# Substitutions in a nanobody designed against TsaC

The target was TsaC/SUA5/YrdC, a tRNA A37 threonylcarbamoyladenosine synthetase subunit from Paraburkholderia: MPRIDIASDVRRVFEVVAGGGIAIWPNDVGYGMVGSSKAAMQKIFDTKKRGSHKRNAILGDAITQREIHALDKRSQDIIESITLDYNLPLGAIAPCRLDHPLLQKIDDELLEASTANGTIATLLNAGPIYNELCRLSREAVQPLFGSSANLSGSGPKFRVDDIESEIKAAADIILNYGLRKYHHYQRSGNHPPVS

The starting binder was a 125-residue nanobody: EVQLVESGGGLVQPGGSLRLSCAASGFPVKRYAIAWFRQAPGKEREGVSGIRSGVGNTYYADSVKGRFTISSDNAKNTVYLQMNSLRPEDTAVYYCARQNIMTPNVFDLSGYDYWGKGTLVTVSS

The predicted pose of the binder on its target:
């Protein structure tokens, strides 16, 4: 039985995406699409047939989220209580600090397309595979953007075989880790509840 | 070092015009929103106009719409405020500022981290 090597698999995903490619890859709340360039994110947007009101999330672990989000102490404590103390995934949406080195690397038009009313979204605590890619993004100062791996309106997918063929065709790499952890909770949404 | 330096203030008669300049150094203006705020004696600082030149968005307070025009010369790293049809109530110190924290209201003061020293505009007959 082959060993699963998360660090090696995630490093391959990171290299593809940092080079301008698109990956389909697992997290605890389903399969996602991830890219880094304006061109990759435009291709993801077009392939998903997304409405203009939907925004990509920036990939971020707890360290990145704390550094890029501009929140008061109470709001930050609530996020950390949910994600760290109660160990739950959370889509956090908050104002961002433009002078952060990660945000400074983002193309102006991509940043505008990834923000709404001055806010940027990141998914927190979505599993060890997700956290490892976020770590690579943070350490390399390479912004990565993600959305669910599905046609817009069809809901998140928790098995690669359930992903629409045109979505899979857009990816340069697909990392198949089987059925995802929150499959019974997250069928109707893209993210867990946000604060 | 981040700096914003305003110029172009002065005394002008009602109905006149002035052009303010905000010369920025230490950062590229296209990466941020740059806004003008003003403060008259005894009043709170209020937003006047703002620009996000990297994506071409401009913003105006209702009291100045149609009279003021904001623009950017990104090669000179400078933002301009053309003020036409000036009124006595436009009398204030005008400040240029950089928005570091994006907010739904571009004129929310809490989003701005660097401020110029201001330039005085006096509209008086």
């Amino acid at each position: 039985m082959p060993r699963i090597d998360i660090a090696s698999d995630v490093r391959r995903v990171f290299e593809v995406v940092a080079g301008g490619g698109i990956a389909i890859w697992p997290n605890d709340v389903g399969y996602g699409m991830v890219g880094s360039s304006k061109a990759a994110m435009q291709k993801i947007f077009d392939t998903k047939k997304r409405g203009s009101h939907k925004r990509n999330a920036i990939l971020g672990d707890a360290i990145t989220q704390r550094e890029i989000h501009a929140l008061d102490k109470r709001s930050q404590d609530i996020i950390e209580s949910i994600t760290l103390d109660y160990n739950l995934p959370l889509g956090a949406i908050a104002p961002c600090r433009l002078d952060h080195p990660l945000l400074q690397k983002i193309d102006d038009e991509l940043l505008e397309a990834s923000t709404a009313n001055g806010t940027i979204a990141t998914l927190l605590n979505a599993g060890p595979i997700y956290n490892e890619l976020c770590r690579l993004s943070r350490e390399a100062v390479q912004p990565l953007f993600g959305s669910s791996a599905n046609l817009s309106g069809s809901g998140p997918k928790f098995r690669v075989d359930d992903i629409e063929s045109e979505i899979k065709a857009a990816a340069d790499i697909i990392l198949n880790y089987g059925l995802r952890k929150y499959h019974h909770y997250q069928r109707s949404g893209n993210h867990p509840p946000v604060s | 070092e981040v700096q914003l330096v305003e110029s172009g203030g002065g005394l002008v008669q009602p109905g006149g015009s002035l052009r303010l300049s905000c010369a920025a150094s230490g950062f590229p203006v296209k990466r941020y929103a740059i806004a003008w705020f003003r403060q008259a004696p005894g009043k709170e600082r209020e937003g006047v106009s703002g620009i996000r030149s990297g994506v071409g968005n401009t913003y105006y307070a209702d009291s100045v719409k149609g009279r003021f025009t904001i623009s950017s010369d990104n090669a000179k790293n400078t933002v301009y405020l053309q003020m036409n049809s000036l009124r006595p109530e436009d009398t204030a110190v005008y400040y240029c500022a950089r928005q570091n924290i994006m907010t739904p209201n571009v004129f929310d003061l809490s989003g701005y981290d660097y401020w110029g020293k201001g330039t005085l505009v006096t509209v008086s007959s």

The site combined an acidic helical face (D108, E112), nearby Q104, and loops carrying A70, C96 to D99, and G118. Numbering runs sequentially along each chain, without an antibody scheme. All structures and binding effects here were computed, not measured. Each mutant was compared with the parent, the best design up to that point.

1. In silico, the G54N/D113S mutant's affinity fell below the parent's. S113 removed a CDR3 charge near the target's like-charged D99, which gained a salt bridge to binder R98. In CDR2, N54 pressed against target D108, which glycine had only grazed, while binder R31 and V55 lost their packing there. Crowding may have outweighed the electrostatic relief.

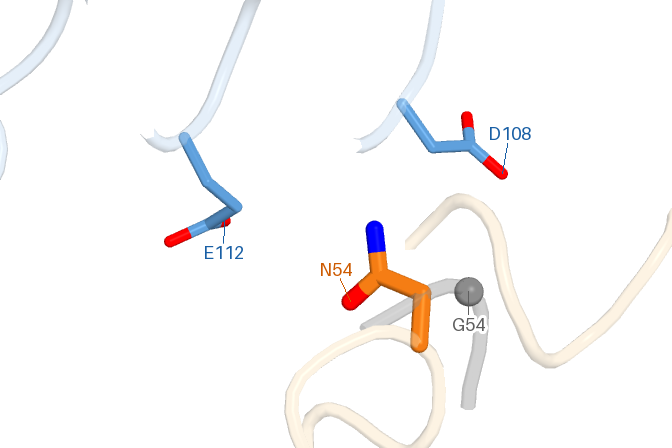
G54N near target D108 and E112, with the old side chain gray, the new one orange and target residues blue. These views use one predicted model apiece and draw its polar contacts as dashes; some don't hold up in repeat predictions, and the text doesn't count them.

2. According to the prediction, Y32H with D113T made the binder much worse at holding the target. In CDR1, Y32 had rested on target L98 and hydrogen-bonded to Q104, a double job that the shorter histidine may not manage. No reliable pose emerged, and the share due to replacing D113 was unknown.

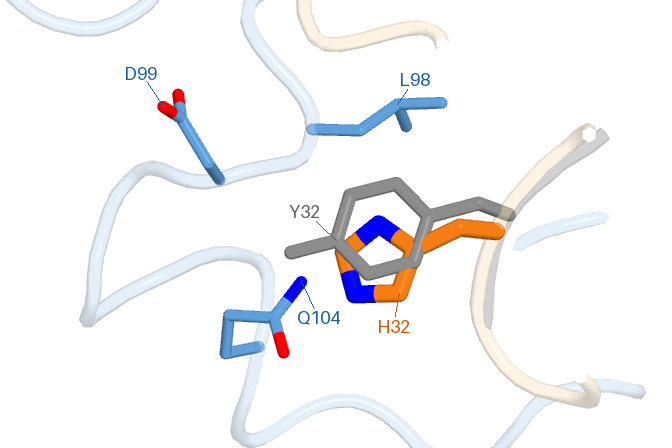
Y32H beside target L98, D99 and Q104.

3. K30N with N100H was expected to lower affinity. Neutral N30 gave up CDR1 lysine's salt bridge to target D108, a plausible cost. In CDR3, the bulkier H100 kept the backbone pairing with target L98 but dropped asparagine's other hydrogen bonds to L98 and D99.

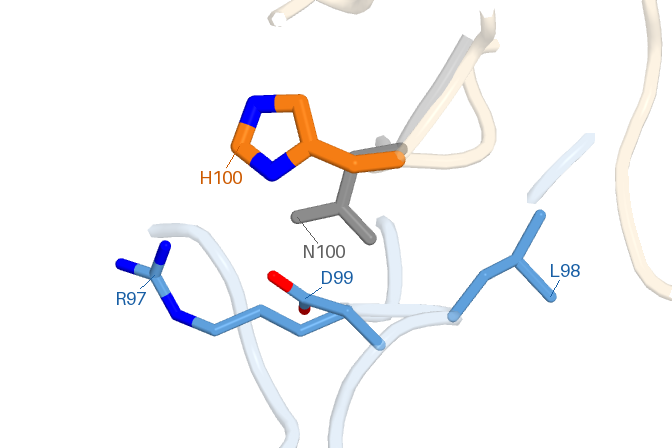
N100H beside target R97, L98 and D99.

4. Modelled affinity dropped sharply for I101L/P104K. These CDR3 residues had packed against target A70 and N117, respectively. Leucine branches differently and lysine lacks proline's rigidity, so the loop may have changed shape, but the mutant could not be placed with confidence.

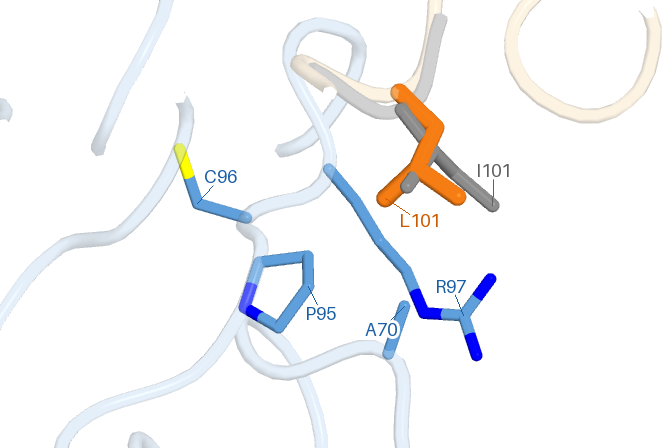
I101L near target A70 and P95 to R97.

5. R31Y with Y32R left the binder far less able to hold the target in the prediction, and its pose uncertain. In CDR1, R31 had formed a salt bridge with target D108 and hydrogen bonds to the backbone of L103, Q104 and I106. Swapping the neighbors preserved net charge, but probably misplaced both the cation and the ring that had covered target L98.

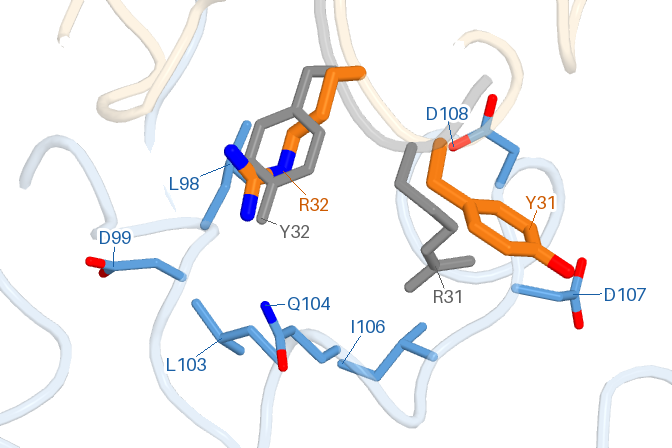
R31Y and Y32R near target L98, Q104 and D108.

6. Y32N with I101L was predicted to cut affinity steeply. Asparagine offers little of the surface that tyrosine had laid on target L98, and leucine altered the side chain facing target A70. Without a trustworthy pose, either explanation remained conjecture.

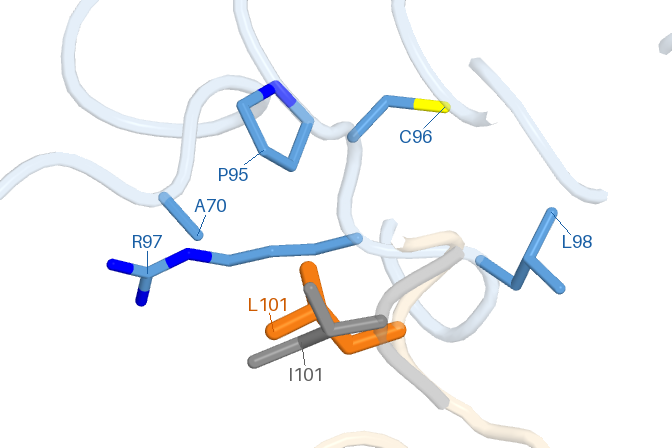
I101L near target A70 and P95 to L98.

7. The computed affinity of R52S/V55F fell far below the parent's, with no convincing pose. In CDR2, R52 had only brushed target L98 and E112, while V55 sat against D108 and E112. Losing a positive charge and adding a large nonpolar ring may both have suited that acidic surface poorly.

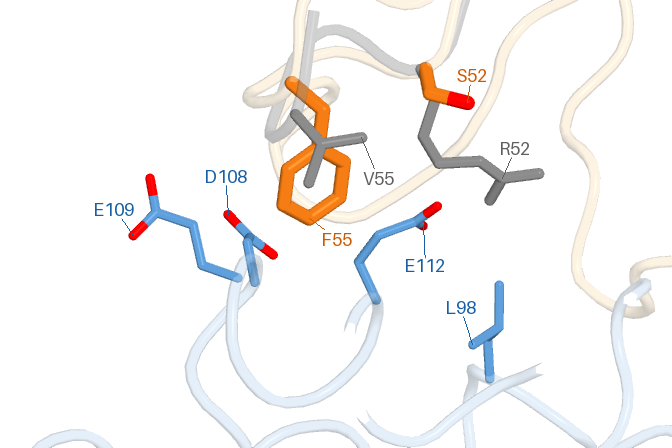
V55F and R52S laid onto the parent's pose, near target L98, D108 and E112.

8. According to the prediction, G54S with N100R weakened the binder's hold. R100 kept the backbone pairing with target L98 and formed a salt bridge with D99, but also approached the target's positive R97, perhaps cancelling the benefit. S54 touched target D108 and binder V55 lost that contact, as in the first mutant.

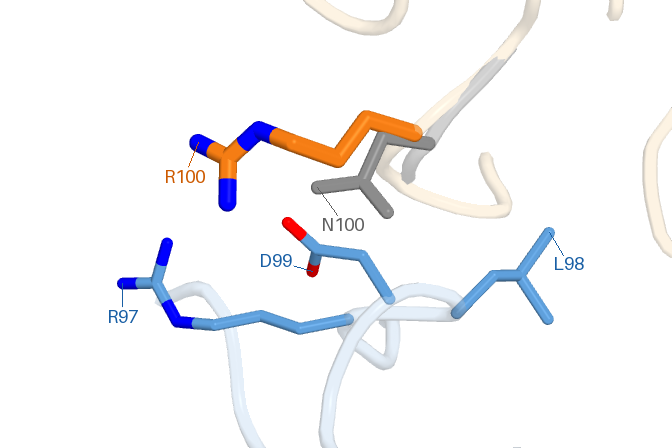
N100R beside target R97, L98 and D99.

9. In silico, N100D with M102L greatly reduced affinity, leaving no dependable pose. Aspartate put a negative charge where asparagine had hydrogen-bonded to target D99, suggesting repulsion. Leucine may also have fitted badly where CDR3's flexible M102 had lain against target L98, T115 and G118.

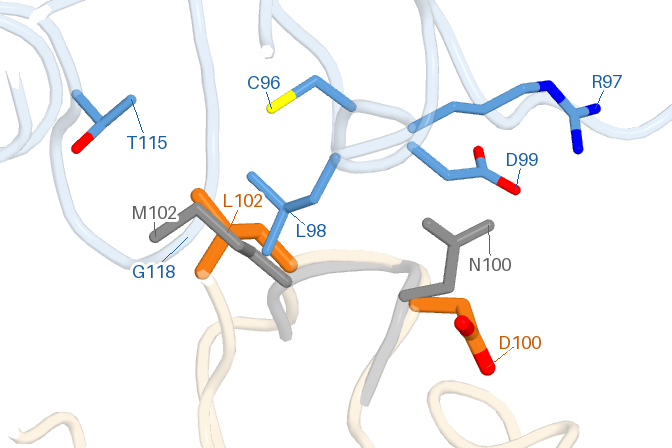
M102L and N100D near target L98, D99, T115 and G118.

10. Predicted affinity declined steeply for K30S/R31Y. The pair removed both CDR1 charges that had formed salt bridges with target D108. The binding mode was unresolved, but that acid had plausibly served as an anchor.

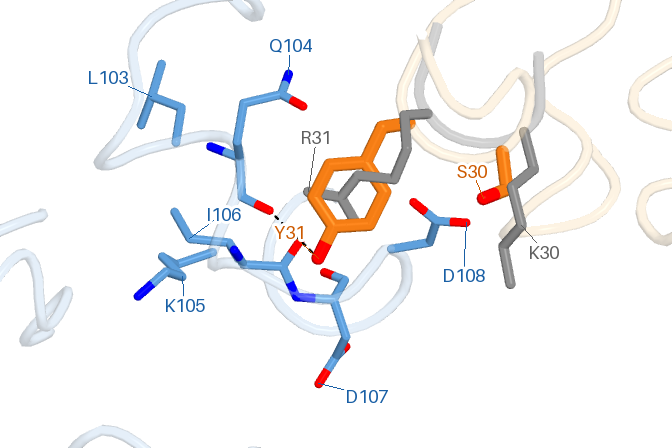
R31Y and K30S near target Q104, I106 and D108.

11. Y32H with N100G made the modelled grip much weaker. Histidine again shortened the ring facing target L98 and Q104, while glycine removed the side chain that had packed on D99 and may have loosened CDR3. No pose was firm enough to check this.

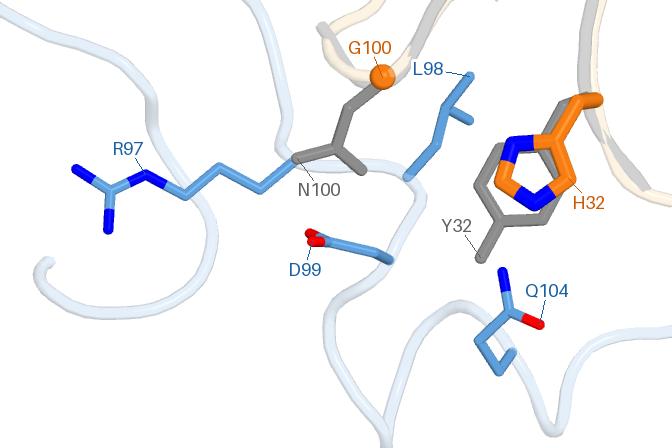
N100G and Y32H near target L98, D99 and Q104.

12. V55N with M102T was predicted to raise affinity, and this mutant became the parent. N55 hydrogen-bonded to target E112, where valine had only packed. T102 kept the backbone pairing with target C96 and the packing on L98, and added hydrogen bonds to the backbone of C96 and G118. These polar contacts apparently outweighed lost packing on target D108, T115 and N117, though neither substitution was tested alone.

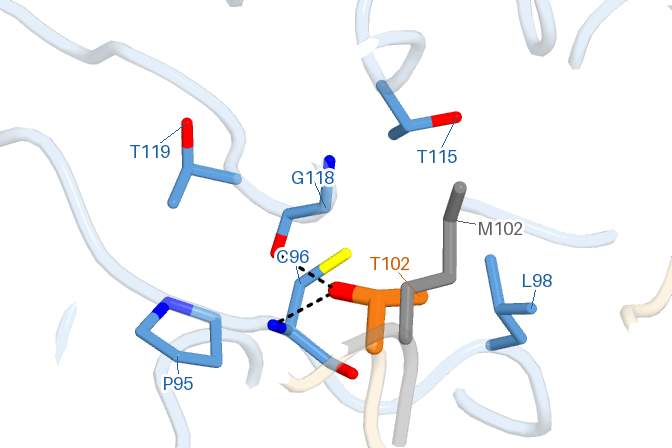
M102T among target C96, L98, T115 and G118.

13. In silico, N55D/I101R had far lower affinity than the new parent, and no credible pose. Aspartate turned a hydrogen-bonding partner of target E112 into a like charge. Arginine put a long, charged chain where isoleucine had met target A70, near the positive R97. Either could have disrupted the fit.

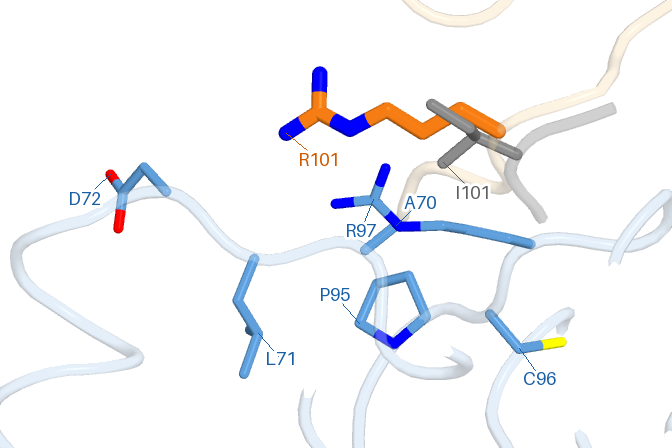
I101R near target A70, D72 and R97.

14. According to the prediction, R31S with T102Q badly weakened the hold on the target. Serine lacked arginine's charge and reach toward target D108, and glutamine probably could not reproduce threonine's close hydrogen bonds to the target backbone at C96 and G118. The pose was too uncertain to tell.

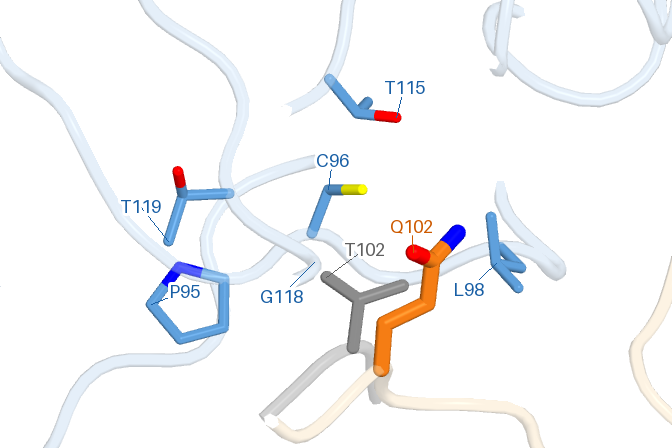
T102Q among target C96, L98 and G118.

15. R31K with N100T was expected to increase affinity, and both were carried forward. K31 kept the salt bridge to target D108 and hydrogen bonds to the backbone of Q104 and I106, losing the one to L103. T100 kept the L98 backbone pairing and D99 packing but shed asparagine's extra hydrogen bonds, which thus seemed dispensable. Elsewhere, binder K30 packed on target D108, binder N57 hydrogen-bonded to E112, and binder D113 no longer lay close to D99. The gain may have come from this overall reseating.

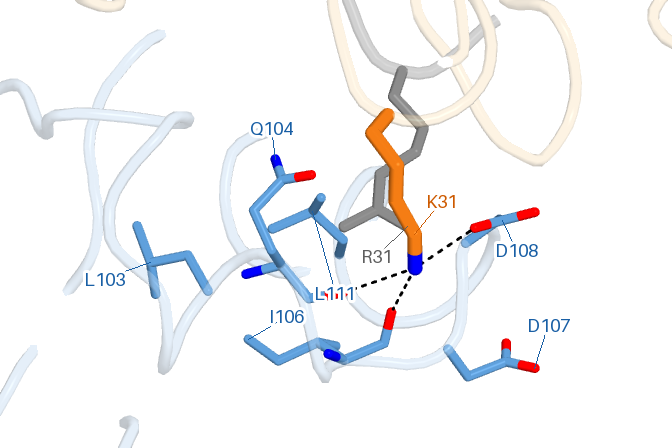
R31K near target Q104, I106 and D108.

16. The computed affinity of N55M/G56A declined relative to the parent's. M55 packed on target L111 and E112 but lost the E109 contact and a backbone hydrogen bond to E112. G56 had skimmed E112, whereas A56 made no lasting contact. Binder K30 and N57 also lost packing, suggesting that CDR2 had shifted against the helix.

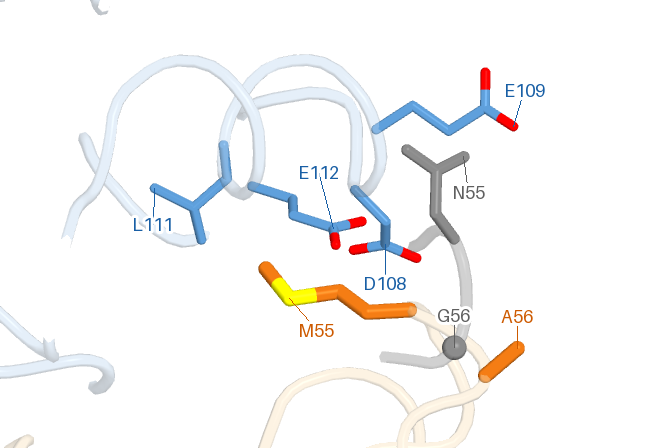
N55M and G56A near target E109, L111 and E112.

The best design was mutant 15, carrying R31K, V55N, N100T and M102T. It was predicted to bind far better than the starting nanobody, with moderate confidence in its interface: EVQLVESGGGLVQPGGSLRLSCAASGFPVKKYAIAWFRQAPGKEREGVSGIRSGNGNTYYADSVKGRFTISSDNAKNTVYLQMNSLRPEDTAVYYCARQTITTPNVFDLSGYDYWGKGTLVTVSS

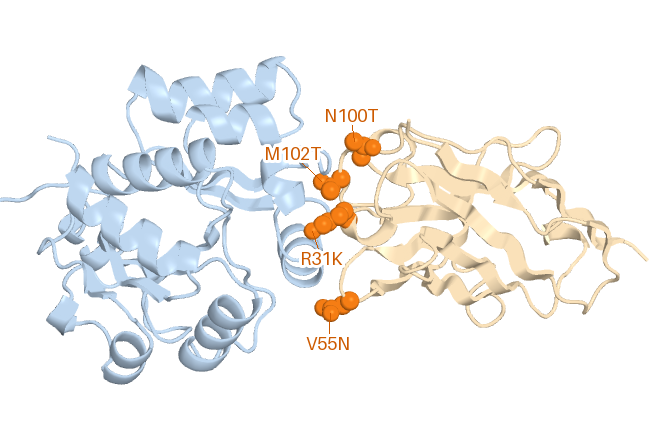
The final complex, with the target pale blue, the binder pale orange and side chains that differ from the start as orange spheres.

Because substitutions came in pairs, the lessons for single positions are inferences. In CDR1, the predictions favor positive side chains at 30 and 31 for the target's D108, and tyrosine at 32 to span L98 and Q104. In CDR2, they favor neutral hydrogen-bonding residues at 55 and 57 facing target E112, with R52 and the glycines at 54 and 56 retained. In CDR3, they favor compact, neutral side chains at 100 and 102, here threonines, with the backbone paired to target L98 and C96 and with I101 resting on A70 between them. They argue against acids facing target D99 or E112, against stripping charge from CDR1, and against bulky replacements at binder positions 55 and 100.